# Side-chain replacements in a minibinder for flagellar FliJ

The target is the flagellar FliJ protein from Parvularcula sp.

Target sequence: MTKKKFSETKALLSLTLNRLDVAETALGAALRRLSALDAAIAALVIDRARTADLLSLAAVEPMRRMAALRIEEMRRERRALETECEARQDETRQLLRQRIVLEAELTVLEDGTLRRRRNRA

Starting binder sequence: VLLFDLSDFPDASEDDREDLVELRLLFEALYDAAKDAGPSPVVKIAVRKVETRVRALLRRLRRRGRDRAADRLRRAFRAFQRLMRDLRRR

Modelled complex:
């Protein structure tokens, strides 16, 4: 009889479900941050493009240079955030796989218990 | 196995994008589990739950007028179903 094994497997599943909730929340937050950063970059690119016709004004060039530097900085931030999103997707996928395996193990243990009960008669 | 990418859904909302990412990860996890452990009742139940999530997302996409995205998702789900059936033949 493997009541200890069944209890241990249920405890592992509970832990996996808690970790999965944390991982999915973190992934959602990272995806929203990436989307917000993309929107901010796009807005700044558009604003800079609109001042292209004003290049004859001496005051416009420093503004456009500052905008270009900010865009490049934000693109570096985007690359780092994209790497974070990939890592959080990998962790979530791994936890989902662990959940599936543990649920399958519990089903096998329950079927074995049910079979032994029928054989006692 | 990559069934779809977010670039396939350029008009998806943020909520839809999060759901699509989670759905893709679930497809991948189920495929890997079935590949390693073979078919089981738990895998079959999980595939059924995925079908329910796909239908809900398809309805939402179509309600919001995103028919091309809905069609793309439907094709991705059918490709997933074919992959799962092919695993049973090994």
């Amino acid at each position: 009889m493997t009541k200890k094994k069944f209890s241990e497997t249920k405890a592992l599943l509970s832990l996996t479900l808690n970790r999965l909730d944390v991982a999915e929340t973190a992934l959602g937050a990272a995806l929203r941050r990436l989307s917000a950063l993309d929107a901010a970059i796009a807005a700044l690119v558009i604003d800079r493009a609109r001042t292209a016709d004003l290049l004859s004004l001496a005051a416009v060039e420093p503004m456009r240079r500052m905008a270009a530097l900010r865009i490049e900085e934000m693109r570096r931030e985007r690359r780092a955030l994209e790497t974070e999103c990939e890592a959080r997707q990998d962790e979530t996928r791994q936890l989902l796989r662990q959940r599936i395996v543990l649920e399958a193990e519990l089903t096998v243990l329950e079927d074995g218990t049910l079979r032994r009960r029928r054989n006692r008669a | 196995v990559l069934l779809f990418d977010l670039s396939d859904f350029p008009d998806a909302s943020e909520d839809d994008r999060e759901d699509l990412v989670e759905l893709r990860l679930l497809f991948e996890a189920l495929y890997d589990a079935a590949k390693d452990a073979g078919p089981s009742p738990v895998v079959k139940i999980a595939v059924r739950k995925v079908e329910t999530r796909v239908r809900a997302l398809l309805r939402r996409l179509r309600r919001r007028g995103r028919d091309r995205a809905a069609d793309r998702l439907r094709r991705a789900f059918r490709a997933f179903q074919r992959l799962m059936r092919d695993l049973r033949r090994r």

Every structure and outcome here comes from computational prediction, and no affinity has been measured.

## Round 1: Leu25 to Pro, Leu26 to Met, Ala29 to Leu and Val42 to Ile

These four binder replacements together score far below the starting design, which remains the reference, the best design so far.

In the reference, binder helix 1 sets Leu25 against target Gln89, Thr92 and Arg93, Leu26 against target Leu96, and Ala29 against target Leu96 and Arg97. Val42, in helix 2, meets target Ala104. The variant cannot be placed reliably on the target. Proline disrupts helices, making it a plausible culprit, but any of the four could contribute.

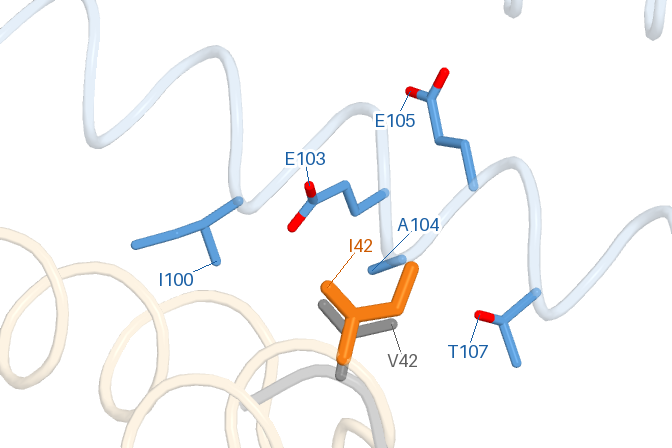
Val42 to Ile, overlaid on the reference pose near target Ile100, Glu103, Ala104, Glu105 and Thr107, with the old side chain gray, the new one orange and target residues blue. In every panel, a dashed line is a polar contact in that particular model; the text follows the consensus of the predictions, so the two can differ.

## Round 2: Glu22 to Ile

Replacing Glu22 with Ile in binder helix 1 gives a higher predicted affinity, and this variant becomes the reference.

The glutamate only grazes target Glu24, whereas isoleucine rests against it. The gain probably comes from adding contact while removing a negative charge near another acid.

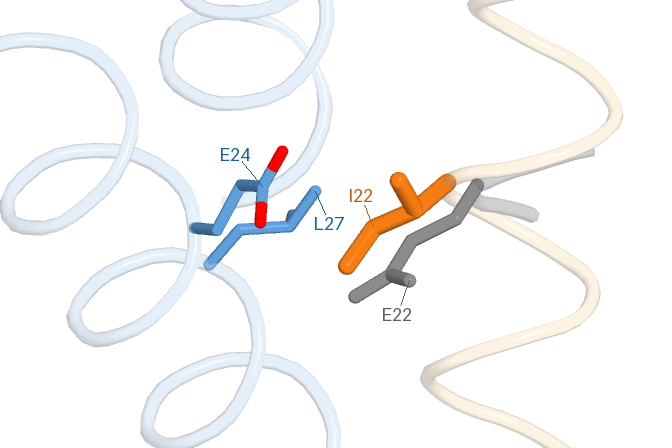
Glu22 to Ile beside target Glu24 and Leu27.

## Round 3: Glu14 to Met

Glu14 to Met, also in helix 1, scores level with the reference and is not kept.

A hydrogen bond to target Ser35 gives way to methionine lying against target Leu31, Arg32 and Ser35. The two kinds of contact appear to be worth about the same here.

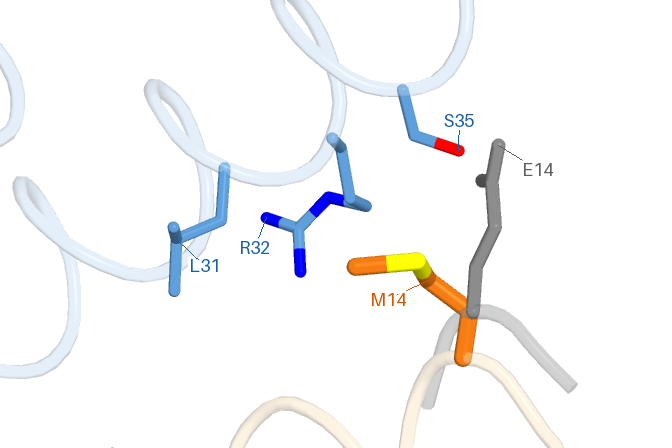
Glu14 to Met with target Leu31, Arg32 and Ser35.

## Round 4: Ala29 to Lys

Changing binder Ala29 to Lys is predicted to be severely damaging, so the reference stands.

Alanine sits against target Leu96 and Arg97, and with lysine no dependable pose emerges. A long, positive side chain may be both crowded and repelled by the arginine. A need for small size would also fit round 1, which had leucine here.

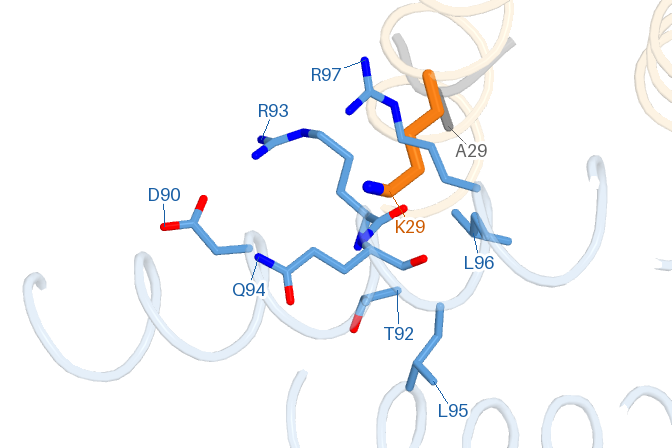
Ala29 to Lys, overlaid on the reference pose near target Arg93, Leu96 and Arg97.

## Round 5: Glu18 to Asn and Ile22 to Glu

Glu18 to Asn, combined with the return of Ile22 to Glu, ranks far lower and is discarded.

Binder Glu18 touches target Gly28 and forms a salt bridge with target Arg32. The shorter, neutral asparagine hardly reaches either, while Glu22 again puts like charge beside target Glu24. Elsewhere, binder Glu14 and Val21 lose contacts with target Ser35 and Gln89, and binder Ala46 and Lys49 gain contacts with target Ile100 and Glu103. Undoing round 2 presumably explains part of the drop, and the missing salt bridge may add to it.

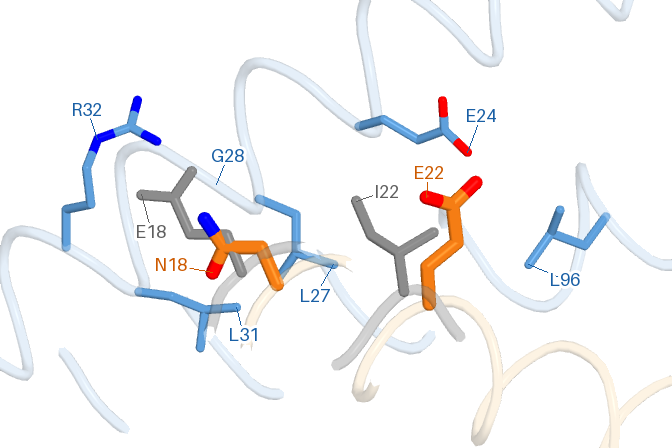
Glu18 to Asn and Ile22 to Glu near target Glu24, Gly28, Leu31 and Arg32.

## Round 6: Asp32 to Glu

Asp32 to Glu in binder helix 1 is predicted to be tolerated, without a gain, and is not adopted.

Both acids merely brush target Arg97, so the extra length creates no new interaction.

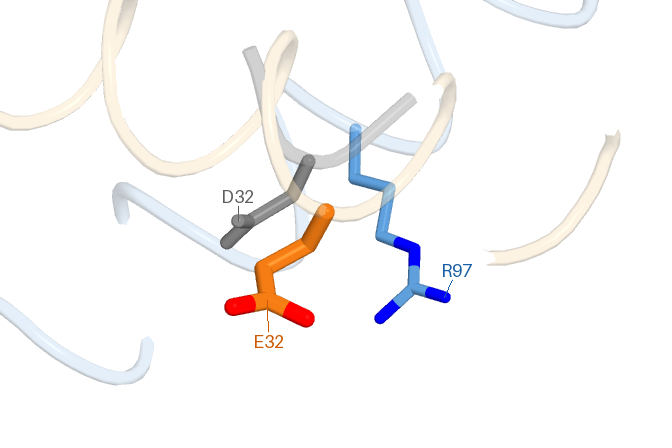
Asp32 to Glu beside target Arg97.

## Round 7: Phe4 to Ile

With binder Phe4 replaced by Ile, predicted affinity is essentially unchanged, and the reference stays.

Neither side chain at this loop position makes lasting contact with the target, which fits the neutral result.

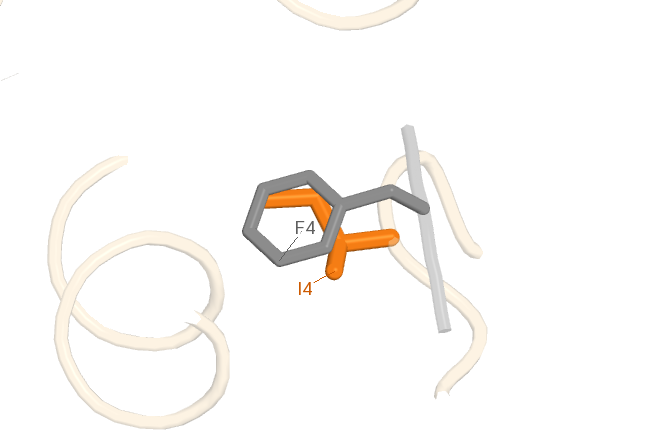
Phe4 to Ile, with no target residue close enough to be drawn.

## Round 8: Val21 to Ile and Lys49 to Tyr

Val21 to Ile and Lys49 to Tyr together score far below the reference and are dropped.

At binder position 21, isoleucine touches target Leu31 and Gln89 just as valine does. In helix 2, Lys49 gives up its salt bridge with target Glu103, and the tyrosine instead leans on target Arg99 and hydrogen-bonds to it. These contacts do not readily explain so large a loss, and the two effects cannot be separated.

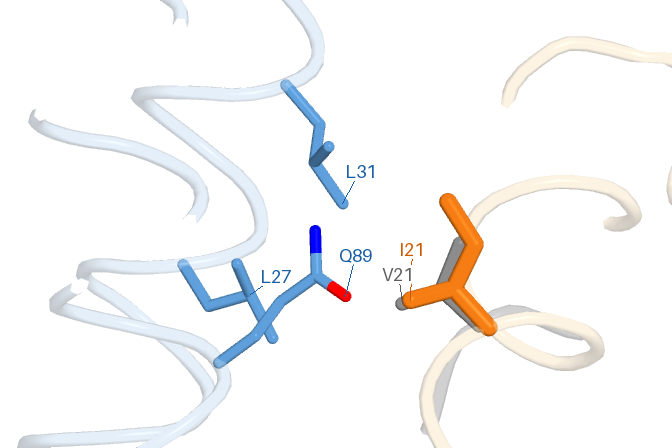
Val21 to Ile with target Leu27, Leu31 and Gln89.

## Round 9: Leu25 to Ile

Binder Leu25 to Ile is predicted to destabilize the complex greatly, and leucine is retained.

Isoleucine still meets target Gln89, Thr92 and Arg93 and even reaches target Leu96, so lost contact is not the explanation. It branches closer to the backbone than leucine, which may suit the helix or the local fit less well. Even a swap between isomers can be costly.

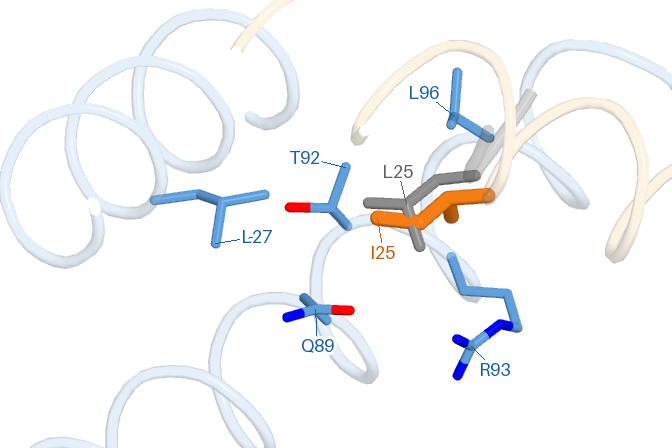
Leu25 to Ile among target Leu27, Gln89, Thr92, Arg93 and Leu96.

## Round 10: Val21 to Asn and Leu25 to Ser

Predicted affinity is far lower with Val21 to Asn and Leu25 to Ser, and neither is carried forward.

The original binder pair covers target Leu31, Gln89, Thr92 and Arg93, while the variant has no trustworthy placement. Small polar groups probably cannot replace that hydrophobic surface, though the share of each replacement is unknown.

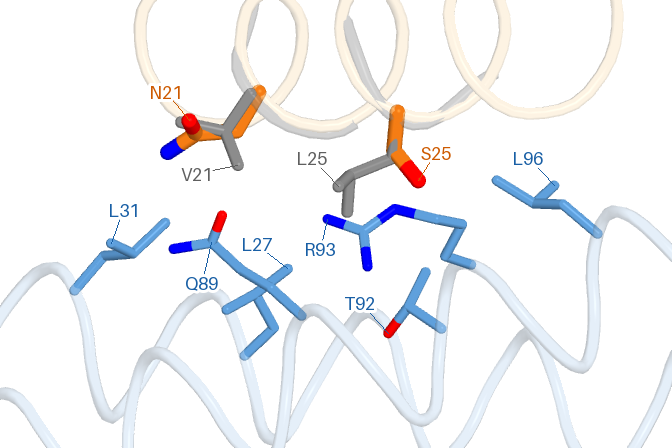
Val21 to Asn and Leu25 to Ser, overlaid on the reference pose near target Leu31, Gln89, Thr92 and Arg93.

## Round 11: Lys49 to Ser

Lys49 to Ser ranks alongside the reference, which is left as it is.

Serine loses the salt bridge with target Glu103 and finds no stable partner. The bridge thus seems dispensable, and its loss alone is unlikely to explain round 8.

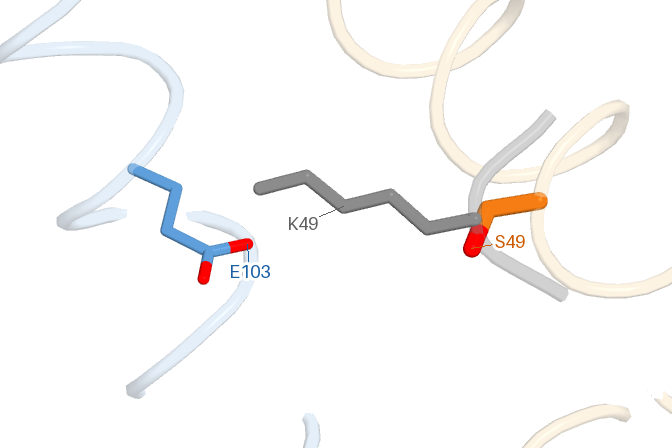
Lys49 to Ser beside target Glu103.

## Round 12: Glu28 to Ala and Ile45 to Leu

The variant with Glu28 to Ala and Ile45 to Leu ranks lower and is set aside.

In binder helix 1, Ala28 touches target Arg93 but cannot keep glutamate's salt bridge to it. In helix 2, Leu45 contacts target Thr107 as isoleucine does. Binder Glu14 also trades its hydrogen bond to target Ser35 for contact with target Arg32, against which binder Glu18 no longer rests. The lost bridge is a candidate cause, but it is not tested alone.

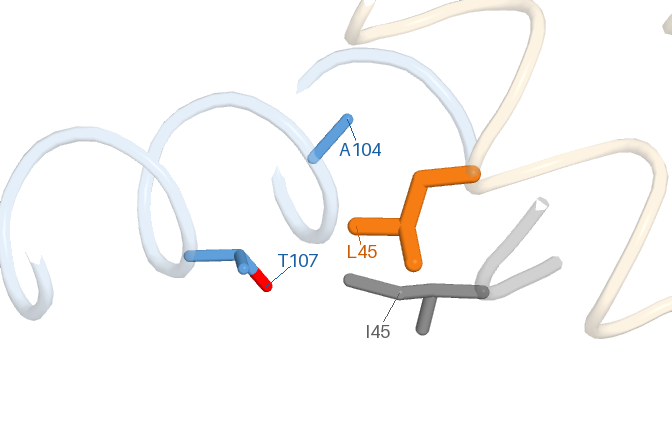
Ile45 to Leu near target Ala104 and Thr107.

## Round 13: Asp32 to Glu and Ile45 to Leu

Pairing Asp32 to Glu with Ile45 to Leu makes little difference to predicted affinity, so the reference holds.

Binder Glu32 only skims target Arg97, Leu45 has slight contact with target Thr107, and Glu14 shifts as in round 12. Since Glu32 is neutral alone, Leu45 appears harmless too, which points to Glu28 to Ala as the likelier cause of the previous loss.

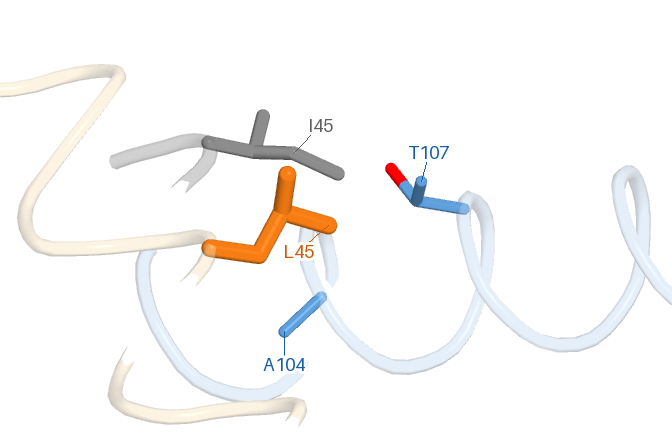
Ile45 to Leu, in the variant with Glu32, near target Ala104 and Thr107.

## Round 14: Glu14 to Pro, Ala33 to Gln, Lys49 to Ile and Arg66 to Ser

These four replacements score above the reference, and all are carried forward.

Binder Ala33, in helix 1, has no persistent target contact, but glutamine reaches target Arg97 and Val101 and hydrogen-bonds to the arginine. Pro14 gives up the hydrogen bond to target Ser35, and Ile49 keeps only a faint touch on target Glu103. Loop position 66 stays off the interface. Rounds 3 and 11 suggest that the lost interactions are expendable, so Gln33 is a plausible, though unproven, source of the gain.

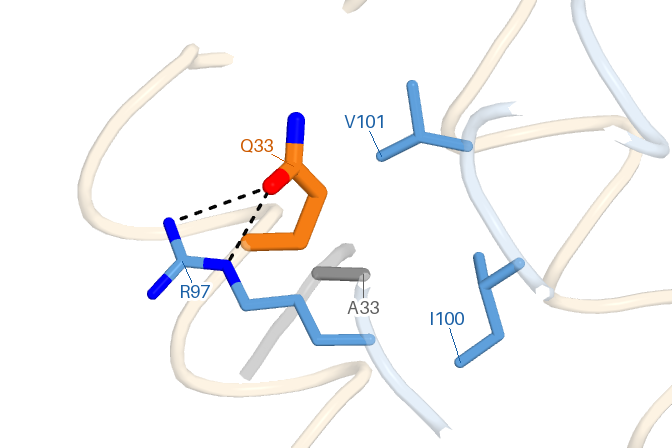
Ala33 to Gln with target Arg97, Ile100 and Val101.

## Round 15: Leu6 to Trp and Arg53 to Tyr

Leu6 to Trp with Arg53 to Tyr is predicted to be advantageous, making this variant the reference.

In a binder loop, the large Trp6 ring reaches target Leu31 and Ser35, where leucine has no regular contact. In helix 2, Arg53 holds a positive charge near target Arg99. Tyrosine removes it, lies against Arg99, and hydrogen-bonds to both Arg99 and target Glu103. Either replacement could account for the gain.

Binder Ile22 and Ile49 also settle against target Leu96 and Glu103, respectively. Less favorably, binder Val21 leaves target Gln89, and binder Arg24 comes near the like-charged target Arg93.

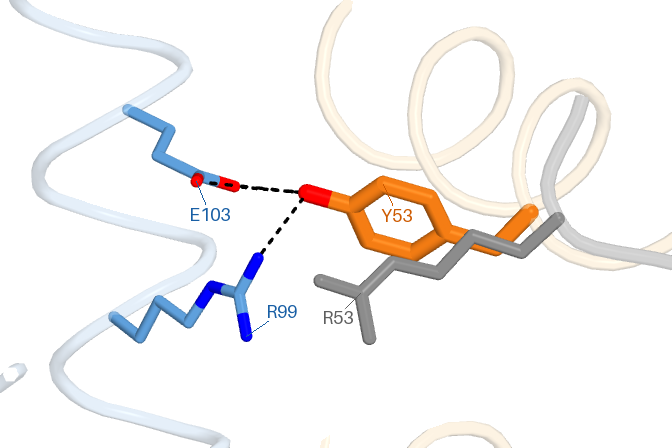
Arg53 to Tyr with target Arg99 and Glu103.

## Round 16: Leu25 to Phe, Leu30 to Asp, Asp32 to Ser and Asp36 to Ile

This set of helix 1 replacements ranks far lower, leaving the reference in place.

In the reference, binder Leu25 contacts target Gln89, Thr92 and Arg93, and Asp36 forms a salt bridge with target Arg97. Binder Asp32 lightly touches both arginines, and Leu30 has no consistent target partner. The variant yields no credible pose. A bulky ring at 25 and the removal of acids near the arginines are both reasonable suspects.

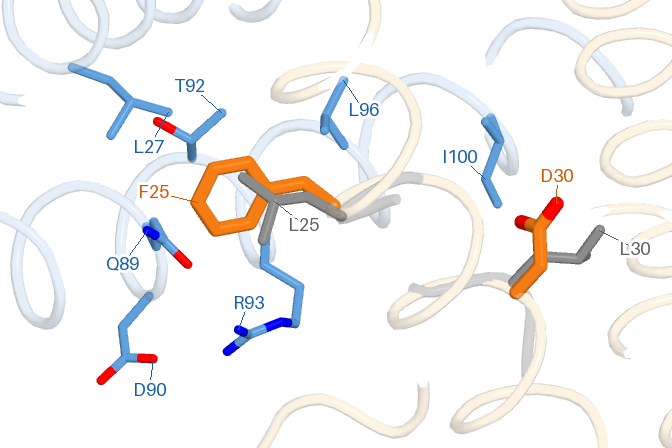
Leu25 to Phe and Leu30 to Asp, overlaid on the reference pose near target Gln89, Thr92, Arg93, Leu96 and Ile100.

## The final design

The best design overall comes from round 15. It combines the replacements of rounds 2, 14 and 15, ranks far higher than the start, and has a confidently predicted interface.

Final binder sequence: VLLFDWSDFPDASPDDREDLVILRLLFEALYDQAKDAGPSPVVKIAVRIVETYVRALLRRLRRRGSDRAADRLRRAFRAFQRLMRDLRRR

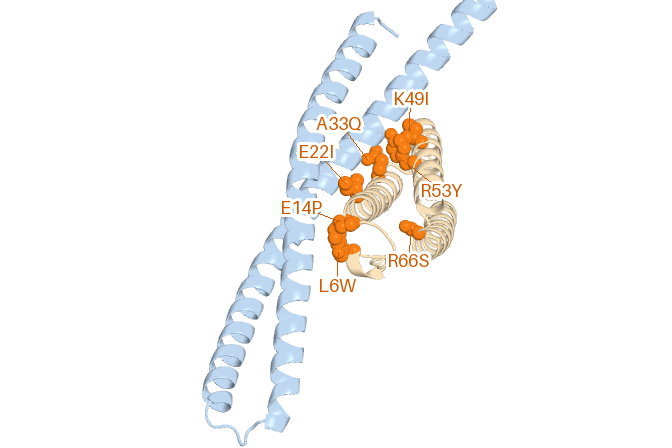
The final complex, with the target pale blue, the binder pale orange and side chains that differ from the start shown as orange spheres.

## What this target wants from a binder

The predictions favor a hydrophobic center on binder helix 1: Val21 against target Leu31, Ile22 against target Glu24 and Leu96, Leu25 against target Gln89, Thr92 and Arg93, and Leu26 against target Leu96 and Ile100. A small Ala29 suits target Leu96 and Arg97.

Around that center, they favor keeping binder Glu18, Glu28 and Asp36 opposite target Arg32, Arg93 and Arg97, respectively, although none is tested alone. Binder Arg24 adds a hydrogen bond to target Gln89, and hydrophobic Val42, Ile45 and Ile49 cover the target from Glu103 to Thr107.

Further reach appears useful, on evidence from combined replacements: a polar binder Gln33 toward target Arg97 and Val101, an aromatic Trp6 toward target Leu31 and Ser35, and Tyr53 toward target Arg99 and Glu103. Binder positions 4, 14, 32 and 45 accept some variation.

The predictions argue against replacing binder Leu25, since every variant that does so scores far below its reference. They also disfavor a long or positive side chain at binder position 29, an acid facing target Glu24 and, more tentatively, a positive charge beside target Arg99.